Mutating a minibinder against a probable Fe(2+)-trafficking protein

The target was a probable Fe(2+)-trafficking protein from the Terrabacteria group, and the binder was a helical design of 79 residues.

Target sequence: MSRTVHCVKLGKDLPGLEEPPFPGALGERIYENVSAEAYELWKPHLTTIINHYGLNPADPETRRMLRQEMEAFFFGQENLEADNLSPDTVQQ

Starting binder: SYEIFMLIFRAGETIAVIGSKLTAGGYPRRAREIARYFKARISRAVRELGPAALMRRLKIINRELKNALEEVERFLANQ

Predicted complex (target, then binder):
Amino acid sequence: MSRTVHCVKLGKDLPGLEEPPFPGALGERIYENVSAEAYELWKPHLTTIINHYGLNPADPETRRMLRQEMEAFFFGQENLEADNLSPDTVQQ
Amino acid sequence: SYEIFMLIFRAGETIAVIGSKLTAGGYPRRAREIARYFKARISRAVRELGPAALMRRLKIINRELKNALEEVERFLANQ
């Protein structure tokens, strides 16, 4: 059975994930706010990051960096400098 | 590679949740022992196994971690 979320990444109501992708606050936030379609966009993004930086998944710093990357990718990371530099700021 | 990477990430997040719950419940030494145990198993598997065997082992470890989290939640609820 499919559930609907307001997907903050794609800006519209779309089918959500069946379960949180992992436990904890970030996994729950993604479950509540990110559509299955938007989550599929993360897969090639992560693959690019892994290959570009040669990430080792056993490295504790890698997990912390991935949490930061997921937050930025899905939620735009609360960073006023990023908002000030975005093309949306220029267009607006 | 994406699937293996995310299985390891999911395991790490589960270990962190277990550790947070046990520490908040008054069991910080138990939290560290569980984290060390599972981190060592993951690290060894990554070092020693090829991709197919690693995938199977990581699925087993994640199942064990899910069960461990449920047991911790049950234990703390009965305090």

The site spanned the target's helical stretches around L46 to I50 and T62 to M70, plus the loops carrying F22, P23 and P57. Every structure and effect below was computed by a predictive model, not measured. All mutations were in the binder, and each mutant was compared with the parent sequence, meaning the best design up to that point.

1. Per the model, M6→Y + R10→Y + E13→D probably impaired recognition severely. On helix 1, M6 had touched target L46, R10 had touched target F22, and E13 had formed salt bridges with target R63 and R67. The mutant could not be placed reliably, so its contacts were unknown and no single mutation could be blamed.

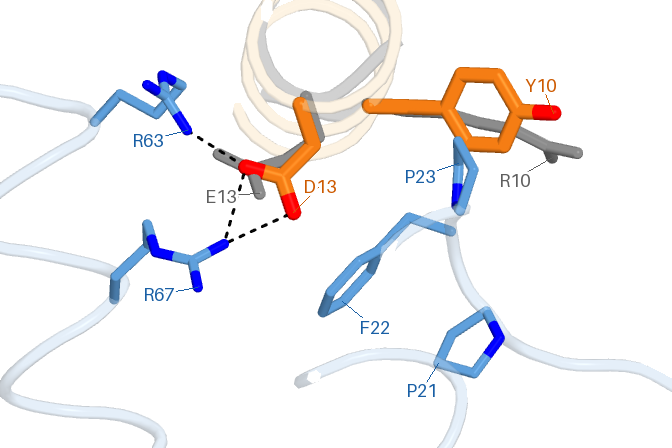
E13→D and R10→Y near target F22, R63 and R67, with old side chains gray, new ones orange and target residues blue. Dashes in these pictures mark polar contacts in a single prediction; some don't hold up in repeat predictions, and the text doesn't count them.

2. Mutant S1→L showed enhanced predicted binding. The N-terminal serine had lacked a steady partner, whereas leucine reached target I50, plausibly adding nonpolar burial. Binder F5 also shifted, gaining target N56 and losing L46 and L66. This became the parent sequence.

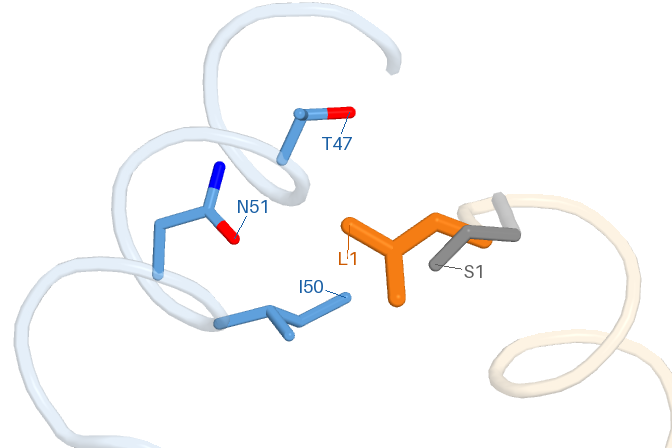
S1→L beside target T47, I50 and N51.

3. The binder bearing F5→Y + R10→A + E13→D was predicted to stick far worse than the parent sequence. F5 had sat among target I50, L55, N56, P57 and T62, and R10 had hydrogen bonded to the target's P21 backbone. No dependable complex emerged. A buried hydroxyl, a lost hydrogen bond or a shorter acid could each have contributed.

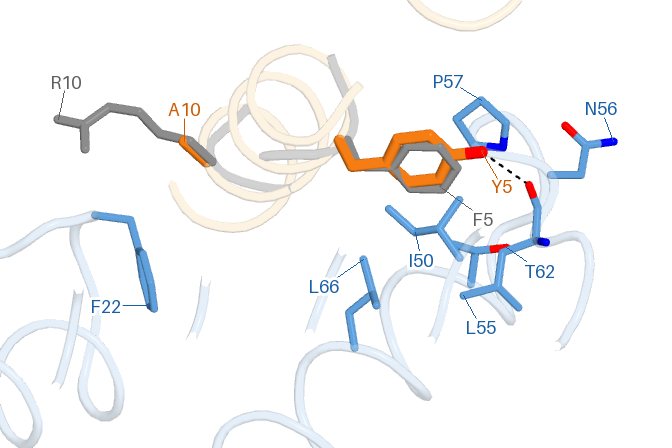
F5→Y and R10→A with target F22, I50, L55 and P57.

4. The modelled grip of the F9→A + E13→H + A16→D variant loosened drastically. F9, on helix 1, had lain against target F22, R63, L66, R67 and M70, while A16 only grazed R63. The new binding mode was uncertain, but removing a large ring together with the neighboring salt-bridging acid plausibly stripped the middle of the interface.

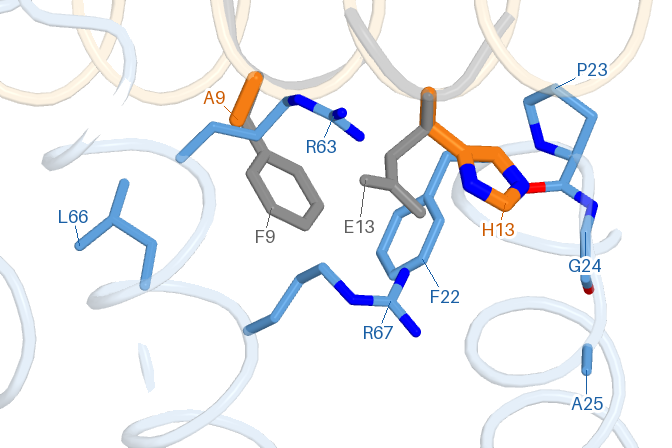
E13→H and F9→A, laid onto the earlier design's pose, near target F22, R63, L66 and R67.

5. Per the model, F5→L probably weakened recognition. Leucine kept target I50, L55 and P57 but lost N56 and T62. Since both side chains are hydrophobic, the likely difference was how fully the broad, flat ring filled this pocket.

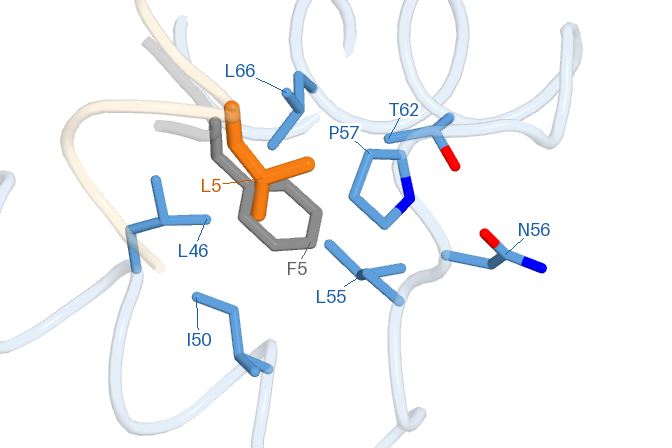
F5→L among target I50, L55, N56, P57 and T62.

6. Mutant K21→A left predicted binding about the same. Neither residue at this helix 1 position had a steady target contact, which fitted the neutral result. The parent sequence kept its lysine.

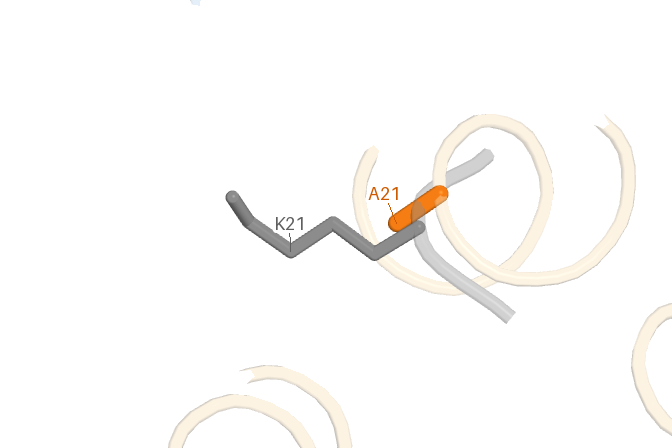
K21→A, with no target residue close enough to be drawn.

7. The binder bearing F5→M + M6→L + G12→A was expected to stick much less well than the parent sequence. M5 kept most of the ring's partners, trading target N56 for L66. L6 held target L46 but lost M70, and A12 made fuller contact with target R63. Binder Y2 and V46 also lost target W42 and A58, respectively. These conservative swaps may have spoiled the fit, though their shares could not be separated.

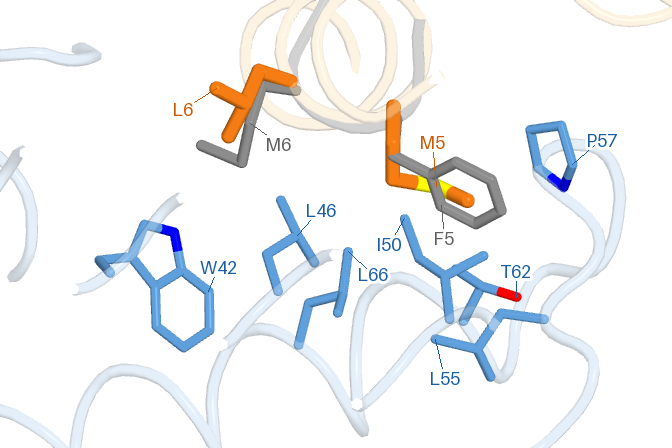
F5→M and M6→L with target W42, L46, I50 and L66.

8. The computed grip of the T14→D variant loosened sharply. Both residues touched target P23 from helix 1, and binder G12 even gained a backbone hydrogen bond to target R63. The likely cost was chemical: a carboxylate against a proline ring sheds water without gaining a charged partner, whereas threonine offers a methyl group.

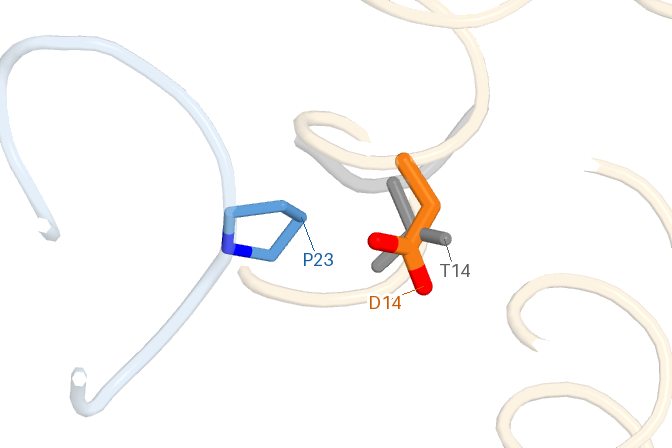
T14→D next to target P23.

9. Per the model, Y2→P probably enhanced recognition. Tyrosine had touched target W42, K43 and L46, while proline touched only L46, so the contacts did not explain the gain. Proline often suits the first turn of a helix and may have steadied the start of helix 1. The mutation was carried forward.

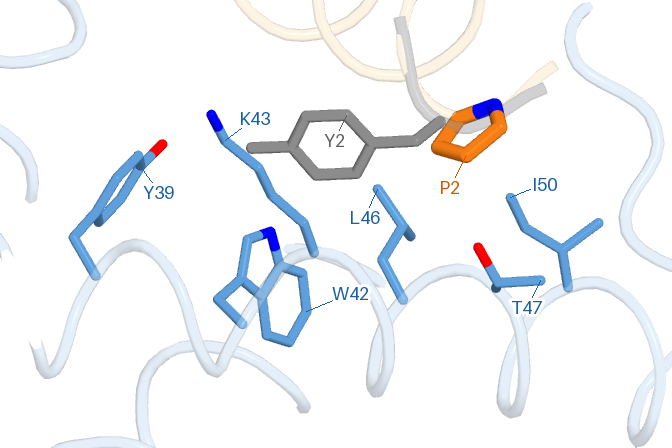
Y2→P facing target W42, K43 and L46.

10. Mutant P2→D + F9→V + R10→S showed greatly diminished predicted binding, and the model could not settle on a placement. The mutations put a charge where proline had met target L46, shrank the ring beside target L66 and M70, and removed the arginine that bonded to target P21. Any of these could have mattered.

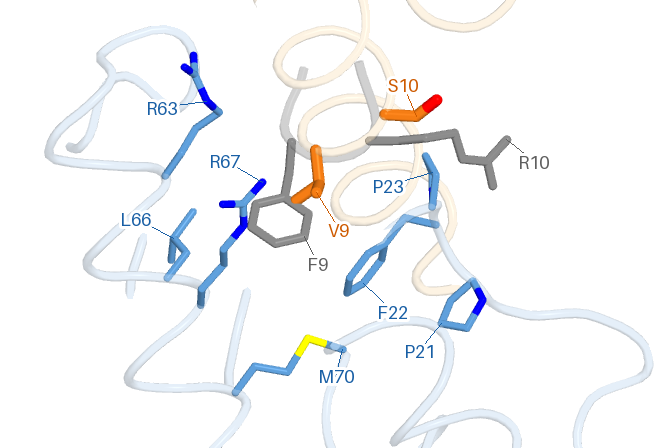
F9→V and R10→S near target P21, F22, L66 and M70.

11. The binder bearing P2→L + F9→L + E13→D was predicted to hold on far worse than the parent sequence. L2 added target K43, and D13 still formed salt bridges with target R63 and R67. L9, however, kept only target R63 and L66, losing F22, R67 and M70. That made the missing ring a reasonable suspect, though it was not isolated here.

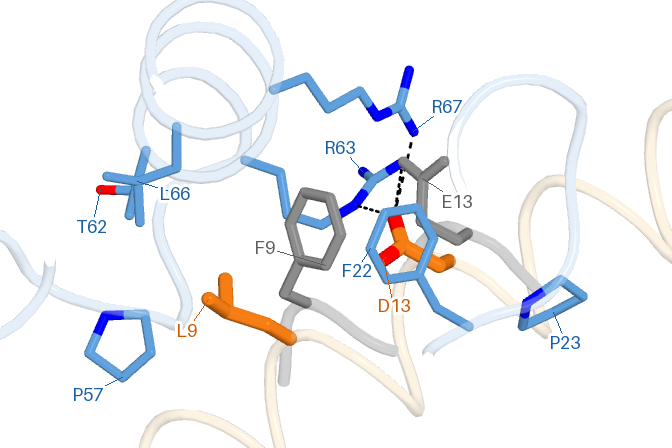
F9→L and E13→D with target F22, R63, L66 and R67.

12. The predicted grip of the L1→S + R10→E + A40→S variant tightened. E10 kept target F22 but gave up the hydrogen bond to P21, and neither S1 nor S40, on helix 2, had a steady partner. On helix 3, binder K66 gained a salt bridge to target E19, and binder L69 met target P23. Those contacts may have helped, but no single mutation could take the credit. All were carried forward, undoing the earlier leucine, which by then only brushed target I50.

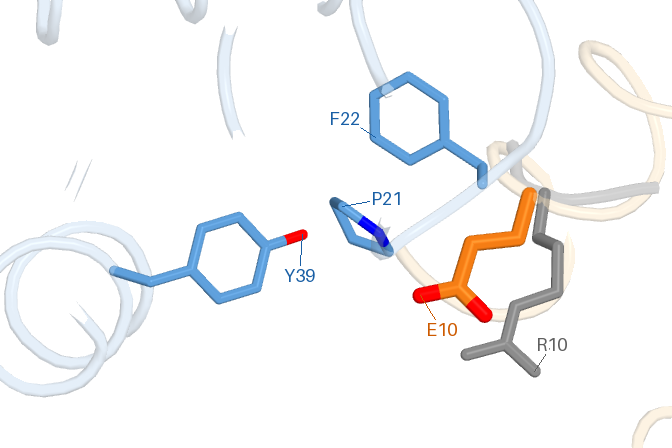
R10→E near target P21, F22 and Y39.

13. Per the model, F5→E + G12→E + E13→Y probably impaired recognition badly. E5 hydrogen bonded to target T47 and kept I50, but left the rest of the pocket. E12 touched target A58, and Y13 stayed against target F22 and R67 without the salt bridges. Binder M6 and E10 picked up target Y39, suggesting that the helix had shifted and that its new contacts were poor compensation.

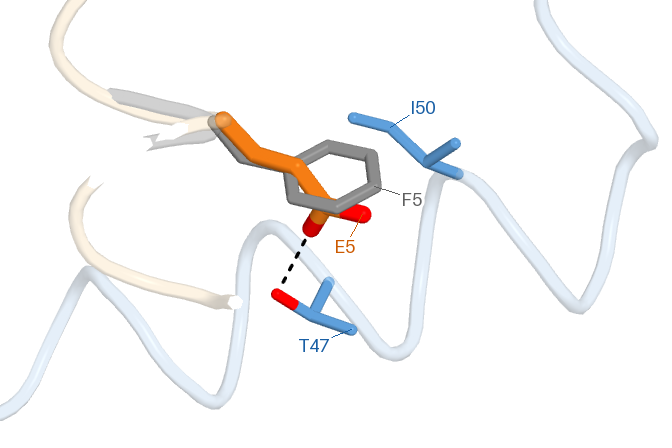
F5→E near target T47 and I50, with the old binder laid onto the new pose.

14. Mutant F9→E suffered a large drop in predicted binding, with no trustworthy model of the complex. This time position 9 changed alone. Target R63 and R67 might have seemed to invite an acid, but the ring had also covered target F22, L66 and M70, so the position probably needed nonpolar bulk.

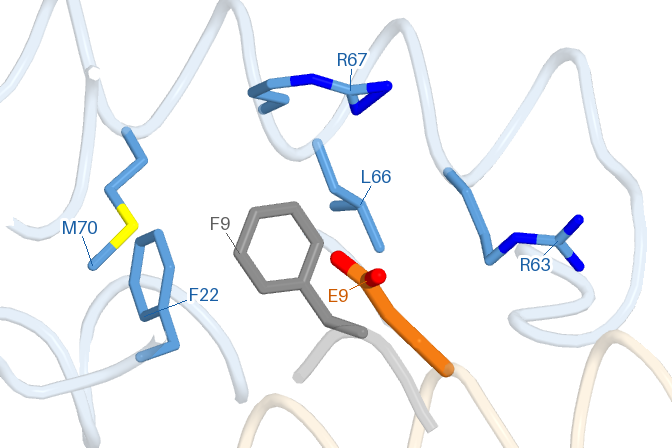
F9→E among target F22, R63, L66, R67 and M70.

15. The binder bearing E10→Q + S20→E + G50→S was expected to stick less well than the parent sequence. Q10 still touched target F22, while position 20 on helix 1 and position 50 in a loop remained without steady contacts. Binder F5 traded target T62 for L46, and binder M6 lost target W42. These small shifts left the cause unclear.

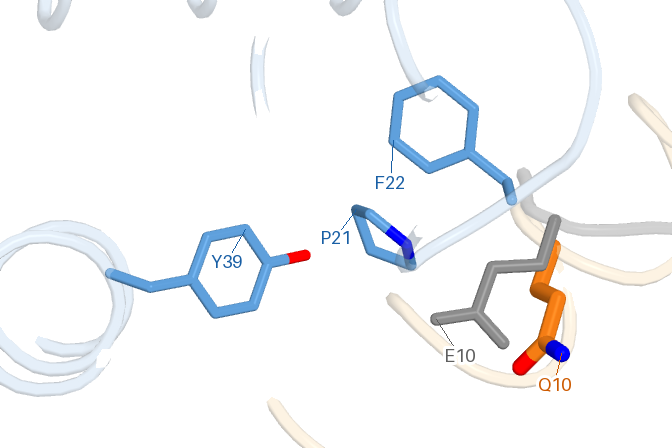
E10→Q beside target P21, F22 and Y39.

16. The modelled grip of the F5→L variant, made in the newer parent sequence, loosened. Leucine kept target I50 and P57 and gained T47, but lost L55, N56 and T62. Binder P2 and E10 lost their partners, and binder E3 came near the like-charged target E40. A loss in both backgrounds supported the idea that the ring helped seat the helix.

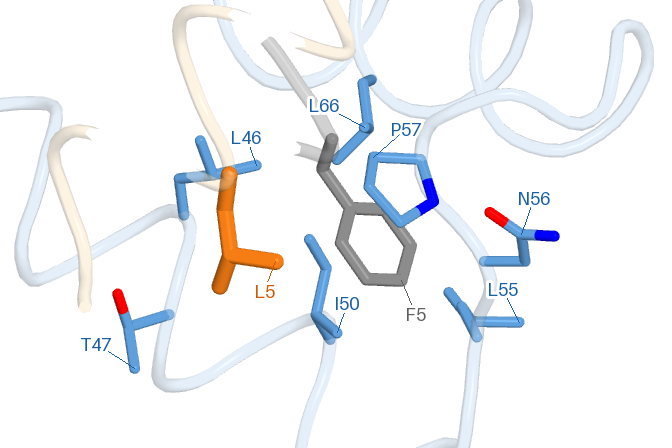
F5→L with target T47, I50, L55, N56 and P57.

17. Per the model, P2→Y + E10→R + R57→E probably impaired recognition. Y2 regained target W42 and K43, R10 regained its hydrogen bond to target P21, and position 57 on helix 3 had no steady contact either way. The salt bridge from binder K66 to target E19 disappeared. The result agreed with mutants 9 and 12, although it isolated neither reversal.

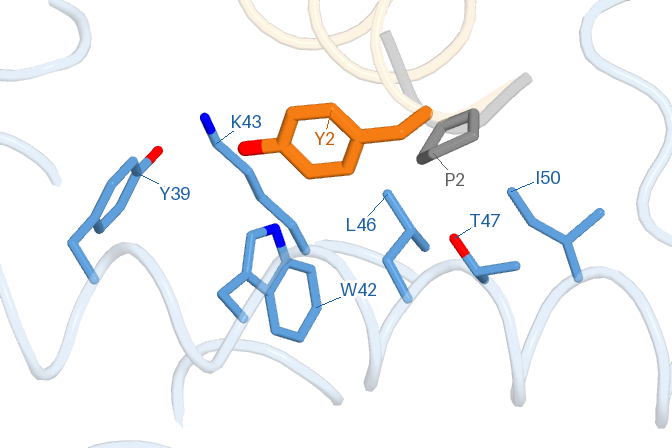
P2→Y facing target W42, K43 and L46.

18. Mutant P2→A + I8→V + E13→K showed sharply diminished predicted binding. A2 still met target L46, but the shorter V8 on helix 1 only skimmed target P57. K13 touched target F22 and Q92, and placed a positive charge near R67 in place of the salt bridges. Repulsion was a plausible contributor, alongside the looser packing.

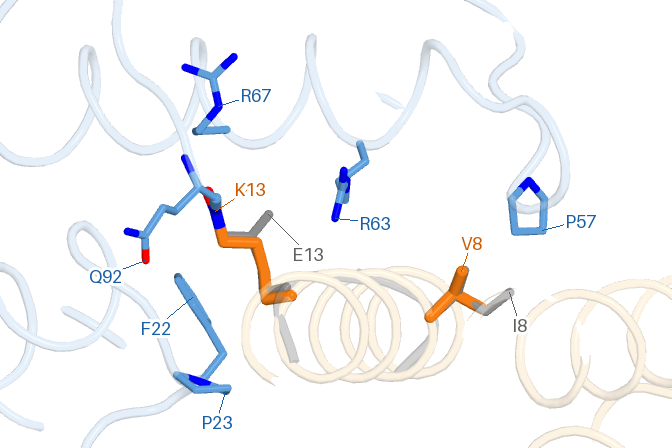
E13→K and I8→V near target F22, P57, R63 and R67.

The best design overall was mutant 12, predicted to bind far better than the start, with a confidently modelled interface. Its net changes were Y2→P + R10→E + A40→S.

Final binder: SPEIFMLIFEAGETIAVIGSKLTAGGYPRRAREIARYFKSRISRAVRELGPAALMRRLKIINRELKNALEEVERFLANQ

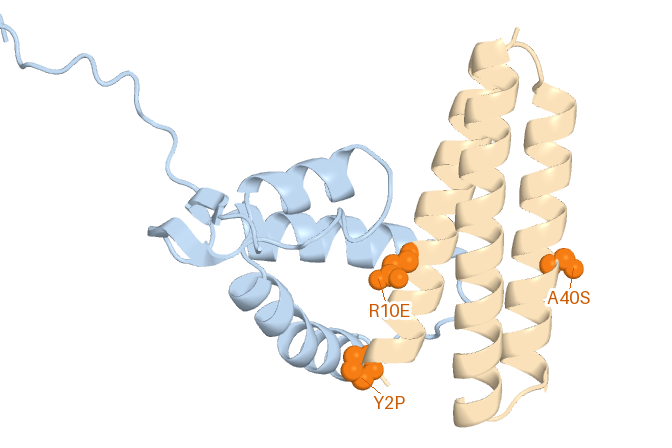
The whole final complex, with the target pale blue, the binder pale orange and side chains differing from the start as orange spheres.

The predictions favored a binder whose first helix carried two phenylalanines: F5 in the pocket around target I50, L55 and P57, and F9 against target F22, L66 and M70. Binder M6 and I8 added nonpolar contact with target L46 and P57, respectively, while binder T14, V17 and L69 covered target P23. Proline was preferred to tyrosine at position 2, despite touching less of the target.

Among the charges, the favored design paired binder E13 with target R63 and R67, and binder K66 with target E19, and it carried glutamate at position 10. That evidence was less direct, since positions 10 and 13 never changed alone and K66 was never mutated.

The clearest things to avoid, according to the model, were leucine in place of F5 and an acid at position 9 or 14. Smaller residues at position 9 and a positive charge at position 13 also looked unfavorable, though only in combination with other mutations.